# Fitting a minibinder to type II secretion system protein N

How does a small protein hold a site that offers both polar backbone and oily side chains? Backbone needs hydrogen-bond partners in the right geometry, while oily surfaces need a covering of matching shape. Our target, type II secretion system protein N from Pseudomonadota, poses both problems to a 63-residue minibinder.

The target sequence: TPFTTLDLQGDVRLGWPDWRMIGQNAFGQLTVTIDSMSSRVSRVKPLGSYRAVLQAKGTDADLDLSTTQGPLFLDGHGSFGPGHGSFRGTAHAAPEQQANLAGLLNLLGHPIGNNQVSLIFGDATR

The starting binder: MESARERLRRKILRAFMEFLEELIKRAKDAMRRSSSSSGDGEYSFRVRIKITADGSVEIFMER

All structures and outcomes here are computed, so every statement about binding is a prediction rather than a measurement.

At the start, binder residues 41 to 51 form a strand that pairs with the target strand running from T5 to W16. A binder helix lies across target side chains including L54, L63 and F80. Each design is made from the current lead and compared with it.

## M to F at position 17

Is M to F at position 17 a predicted improvement over the starting binder? Yes, and it becomes the current lead. This helix position keeps its contacts with the target's F80 and G85, and trades H84 for S86. A flat, rigid ring plausibly covers this patch better than flexible methionine, particularly beside another aromatic ring.

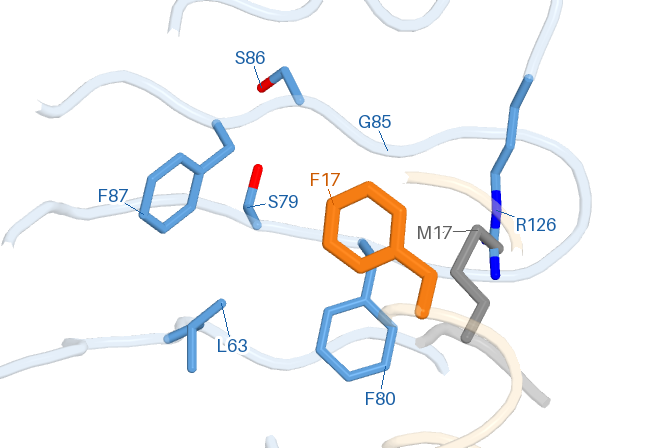
M to F at position 17 near target F80, G85 and S86, with the old side chain gray, the new one orange and target residues blue. These views use one predicted model apiece and draw its polar contacts as dashes; a bond that most other predictions lack is treated as absent in the text.

## F to R at position 19, L to I at 20, I to V at 49

What do these three changes do to predicted recognition? It suffers badly, and no reliable bound arrangement emerges. Previously, binder F19 rested on target V12, binder L20 met target L54, L63 and F80, and binder I49 paired its backbone with target L8. Putting a charge on an oily contact while reshaping two other hydrophobic residues may be too disruptive, but we cannot single out a culprit.

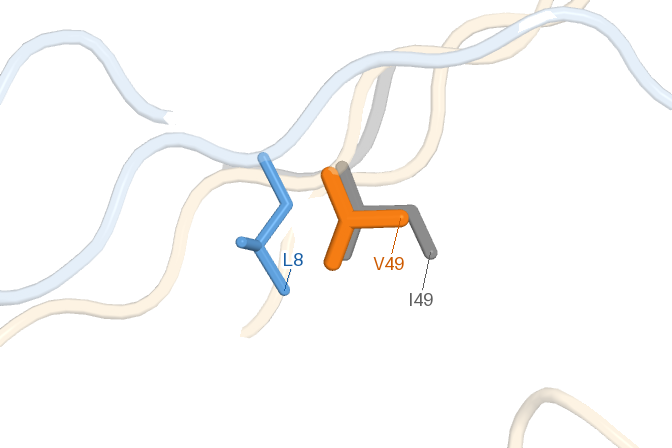
I to V at position 49, with target L8.

## R to N at position 9, E to Q at 21, A to F at 30

Do these changes make a stronger predicted binder or a weaker one? A weaker one. Binder R9 hydrogen-bonded to the target's H110 and the backbone of N106, L107 and G109, whereas the shorter asparagine only grazes them. Positions 21 and 30 keep their target partners, F80 and W16. Losing arginine's reach is a likely cost, though it is not tested alone.

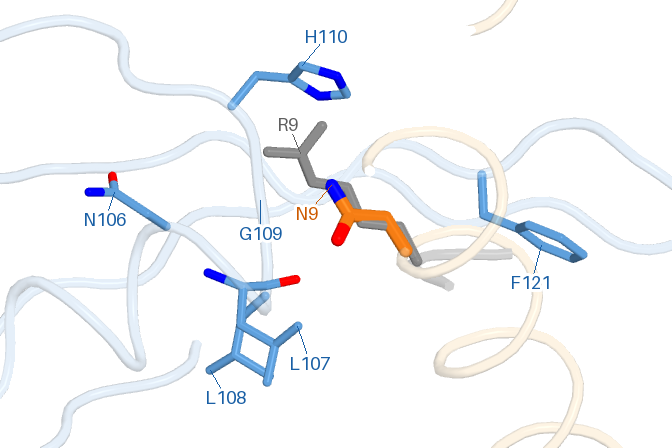
R to N at position 9, with target N106 through H110.

## Y to L at position 43

How does Y to L at position 43 alter modelled recognition? It improves, and this design becomes the current lead, carrying F17 along. Both residues on the binder strand hydrogen-bond through their backbone to target L14 and lie against L14 and W16. Leucine may fit that nonpolar space more comfortably, but the unchanged partners do not establish why.

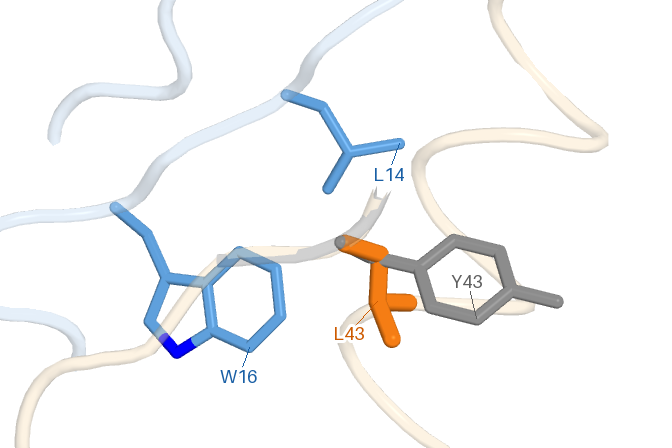
Y to L at position 43, with target L14 and W16.

## F to L at position 16

Is F to L at position 16 expected to improve on the current lead? No, it is a step backward. The binder's ring reached from the helix to target L63 and L65, while leucine finds no lasting partner. Being oily is apparently insufficient without the size to span the gap.

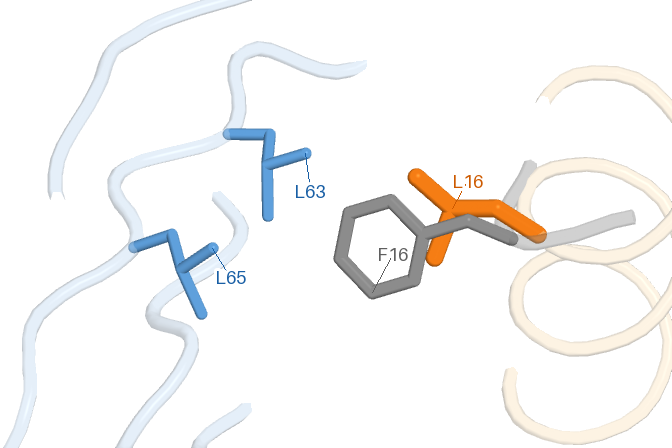
F to L at position 16, with target L63 and L65.

## L to I at position 43

What effect does L to I at position 43 have on predicted recognition? Recognition suffers. The backbone bond to target L14 survives, as does packing against L14 and W16, so these contacts do not explain the loss. Since leucine outperforms both tyrosine and its own isomer, we can infer that exact shape matters here.

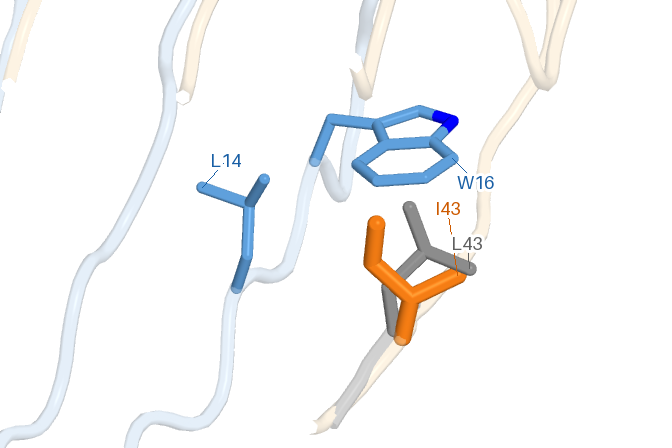
L to I at position 43, with target L14 and W16.

## K to I at position 28

Is the design with K to I at position 28 predicted to be stronger or weaker? Weaker. From the helix, lysine touched target M21 and A26 and hydrogen-bonded to the backbone of Q24. Isoleucine keeps only M21 and has no side-chain group for hydrogen bonding, which suggests that this spot prefers a polar tip.

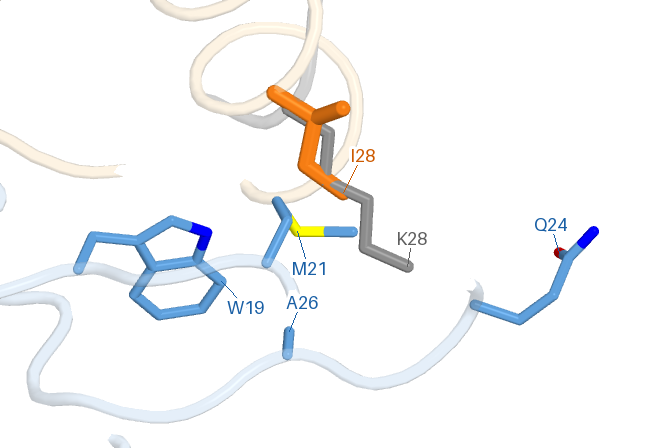
K to I at position 28, with target M21, Q24 and A26.

## R to L at position 32

How does R to L at position 32 alter computed recognition? It is essentially unchanged, so the current lead stays. Arginine, late in the helix, only brushed target M21 and Q24. Leucine settles against M21, but an added oily contact need not bring a benefit.

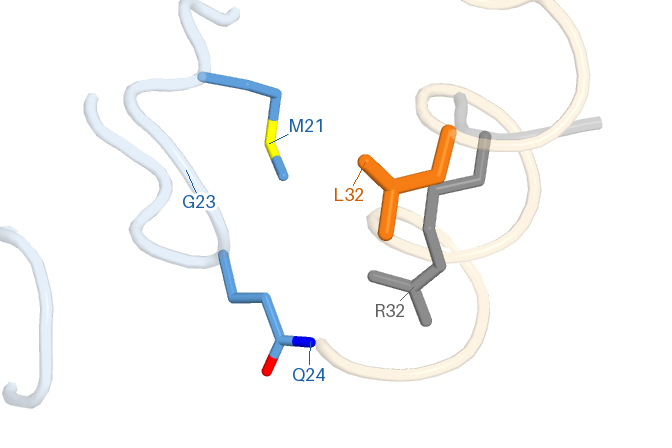
R to L at position 32, with target M21 and Q24.

## L to V at position 20

Does L to V at position 20 improve predicted binding? No, it sets it back. Leucine sat against target L54, L63 and F80, while valine, one carbon shorter, skims the two leucines and loses F80. It probably underfills this hydrophobic patch. Like the isoleucine tried here earlier, it also branches close to the backbone, which helices tend to disfavor.

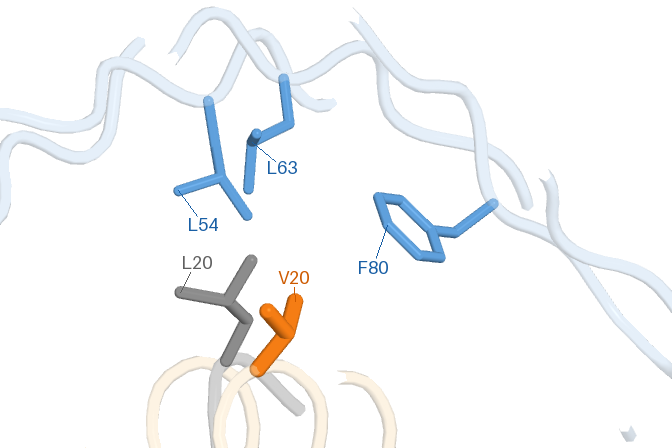
L to V at position 20, with target L54, L63 and F80.

## S to D at position 37

What happens to modelled recognition with S to D at position 37? It looks much the same. This binder loop residue hydrogen-bonds to target M21 backbone to backbone, something serine and aspartate can both do.

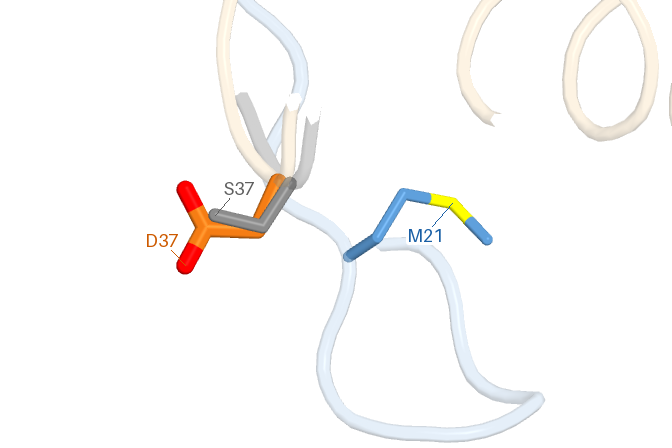
S to D at position 37, with target M21.

## T to S at position 52

Should we expect stronger or weaker binding from T to S at position 52? Neither, as the prediction is equivalent. At the end of the binder strand, both residues make only glancing contact with target F3, T4 and T5, so threonine's extra methyl group seems dispensable.

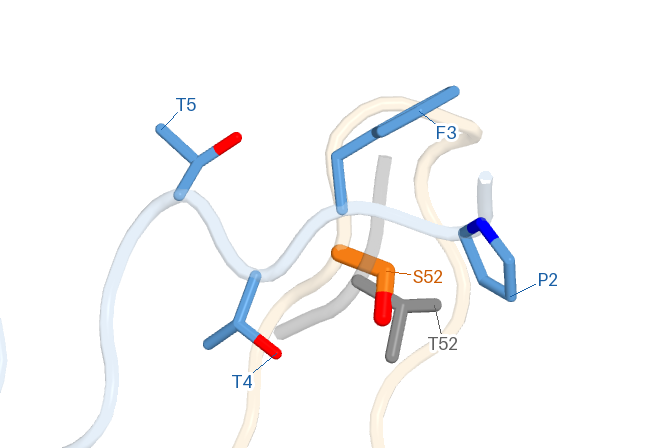
T to S at position 52, with target F3, T4 and T5.

## L to S at position 8, R to V at 10, I to Y at 24

How do these three helix changes alter predicted recognition? It worsens. The smaller residues largely give up position 8's hold on target T5 and L107, and position 10's on F121. Tyrosine at 24 keeps target L54, loses F80 and adds W19, L30 and A56, while binder L20 loses target L54 and F80. The large ring may disturb neighboring packing, though the three effects cannot be separated.

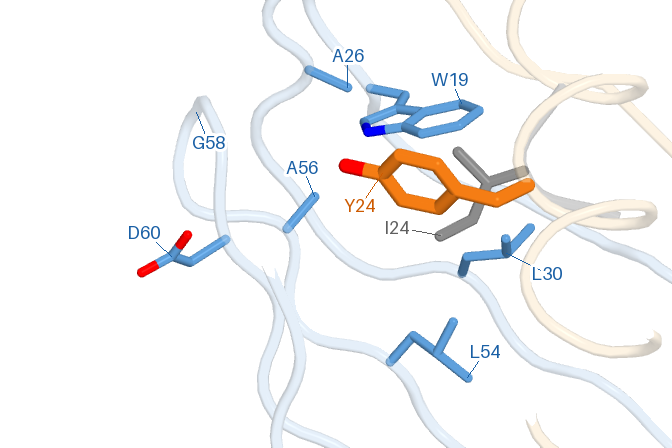
I to Y at position 24, with target W19, L30, L54 and A56.

## L to E at position 13, K to N at 28, S to R at 36

Is this combination a predicted improvement on the current lead? Yes, and it takes over, with F17 and L43 retained. Glutamate at 13 touches target F121 as leucine did, and arginine at loop position 36 just reaches target M21, where serine had no steady partner. Asparagine at 28 keeps target M21, gives up Q24 and A26, and hydrogen-bonds to W19. That fits the suggested preference for polarity at 28, but the gain belongs to all three changes together.

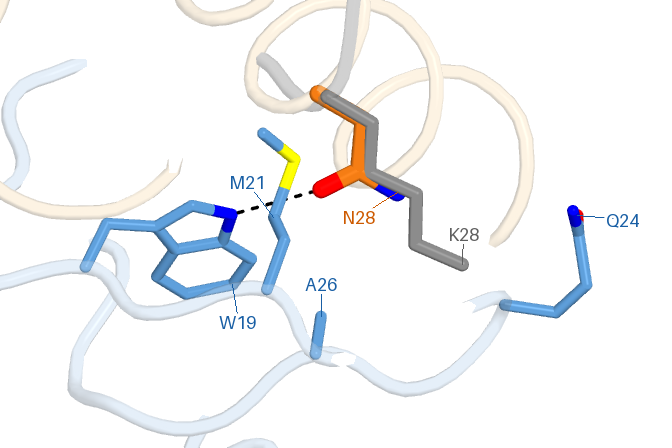
K to N at position 28, with target W19, M21, Q24 and A26.

## S to E at position 38

What does S to E at position 38 do for computed recognition? Essentially nothing. Both loop residues lie against target R20, but glutamate also comes near the negatively charged D18. Attraction and repulsion may offset each other.

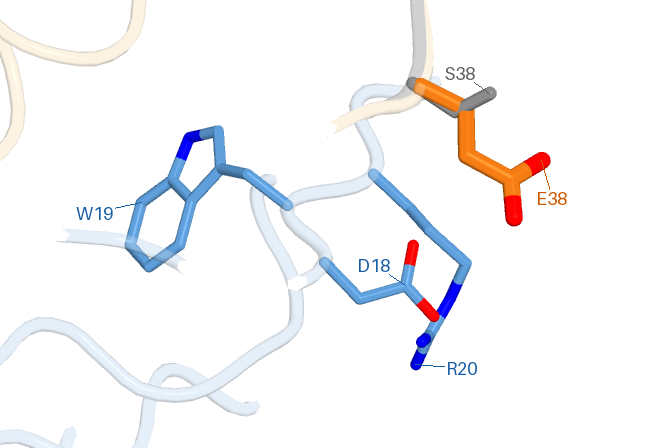
S to E at position 38, with target D18 and R20.

## K to R at position 50

Does K to R at position 50 give a stronger or a weaker predicted binder? Neither. Lysine on the binder strand hardly meets target L6 and D7, and arginine adds only a slight touch of T5. The positive charge is preserved, and neither side chain forms a salt bridge with D7.

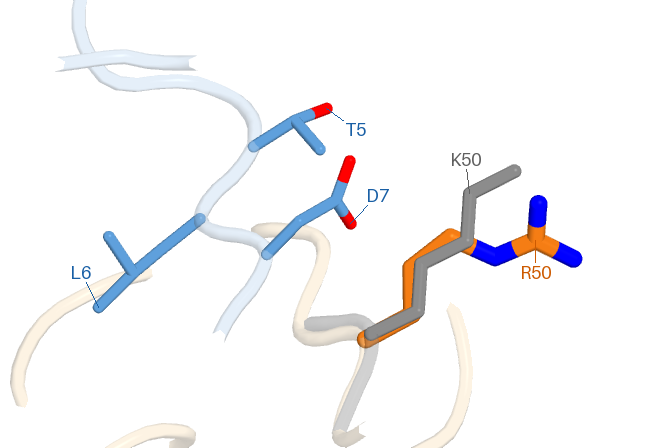
K to R at position 50, with target T5, L6 and D7.

## G to I at position 41

How does G to I at position 41 alter modelled recognition? It worsens sharply. Isoleucine lies against target W16, but glycine's backbone hydrogen bond to that residue disappears. In the preceding loop, binder S37 loses its backbone bond to target M21, and binder S38 loses target R20. Glycine's small size and flexibility probably let the chain follow the target closely where the strand begins.

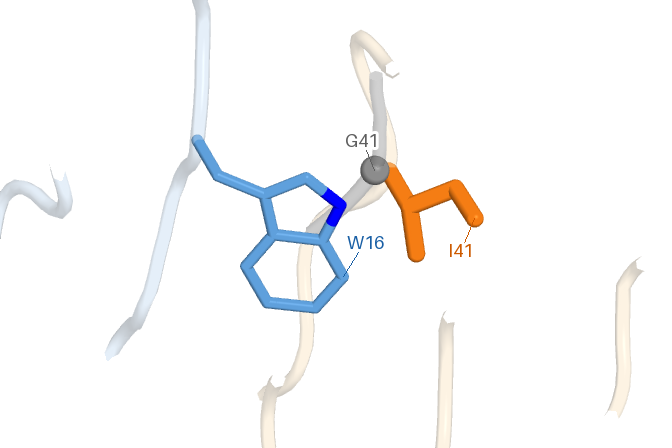
G to I at position 41, with target W16.

## E to I at position 42

Is E to I at position 42 a predicted step forward? No, it is on par. Both residues merely skirt target L14, G15 and W16. Side chains alternate direction along a strand, so this one probably points away from the packed face.

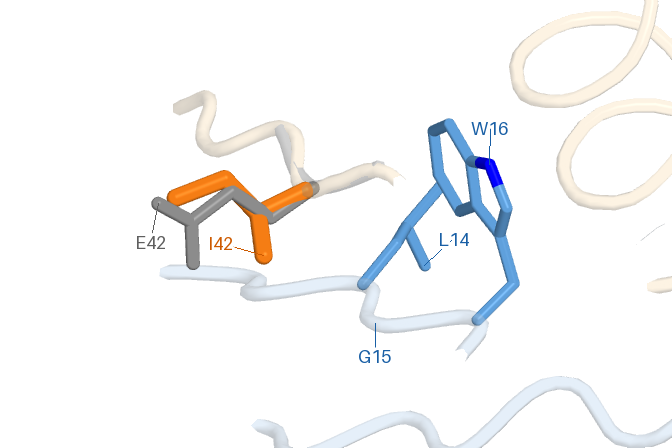
E to I at position 42, with target L14, G15 and W16.

## What this target wants from a binder

The best design carries M to F at position 17, Y to L at 43, L to E at 13, K to N at 28 and S to R at 36. It is predicted to bind far better than the start, with a confidently modelled interface.

Its sequence: MESARERLRRKIERAFFEFLEELIKRANDAMRRSSRSSGDGELSFRVRIKITADGSVEIFMER

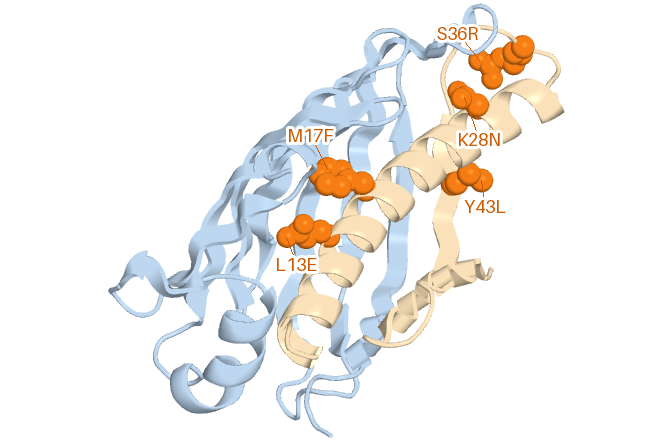
The final complex, with the target pale blue, the binder pale orange and side chains that differ from the start as orange spheres.

The predictions favor continuous backbone pairing with the target, running from binder S37 and G39 along the strand through G41, L43, F45, V47, I49 and I51. Within it, they favor glycine at 41 and leucine at 43, against target L14 and W16. Binder R46 supplies a salt bridge to target D11, though it is never varied.

On the helix, they favor phenylalanine at 16 and 17 and leucine at 20, together covering target L54, L63, F80, F87 and F121. A hydrogen-bonding side chain seems preferred at 28 and, less certainly, a long arginine at 9 that reaches the backbone of target N106 and L107.

Binder positions 32, 37, 38, 42, 50 and 52 tolerate the changes tried, without predicted gain. What the predictions discourage is shrinking the hydrophobic residues at 16 and 20, placing isoleucine at 28 or 43, and adding bulk at 41.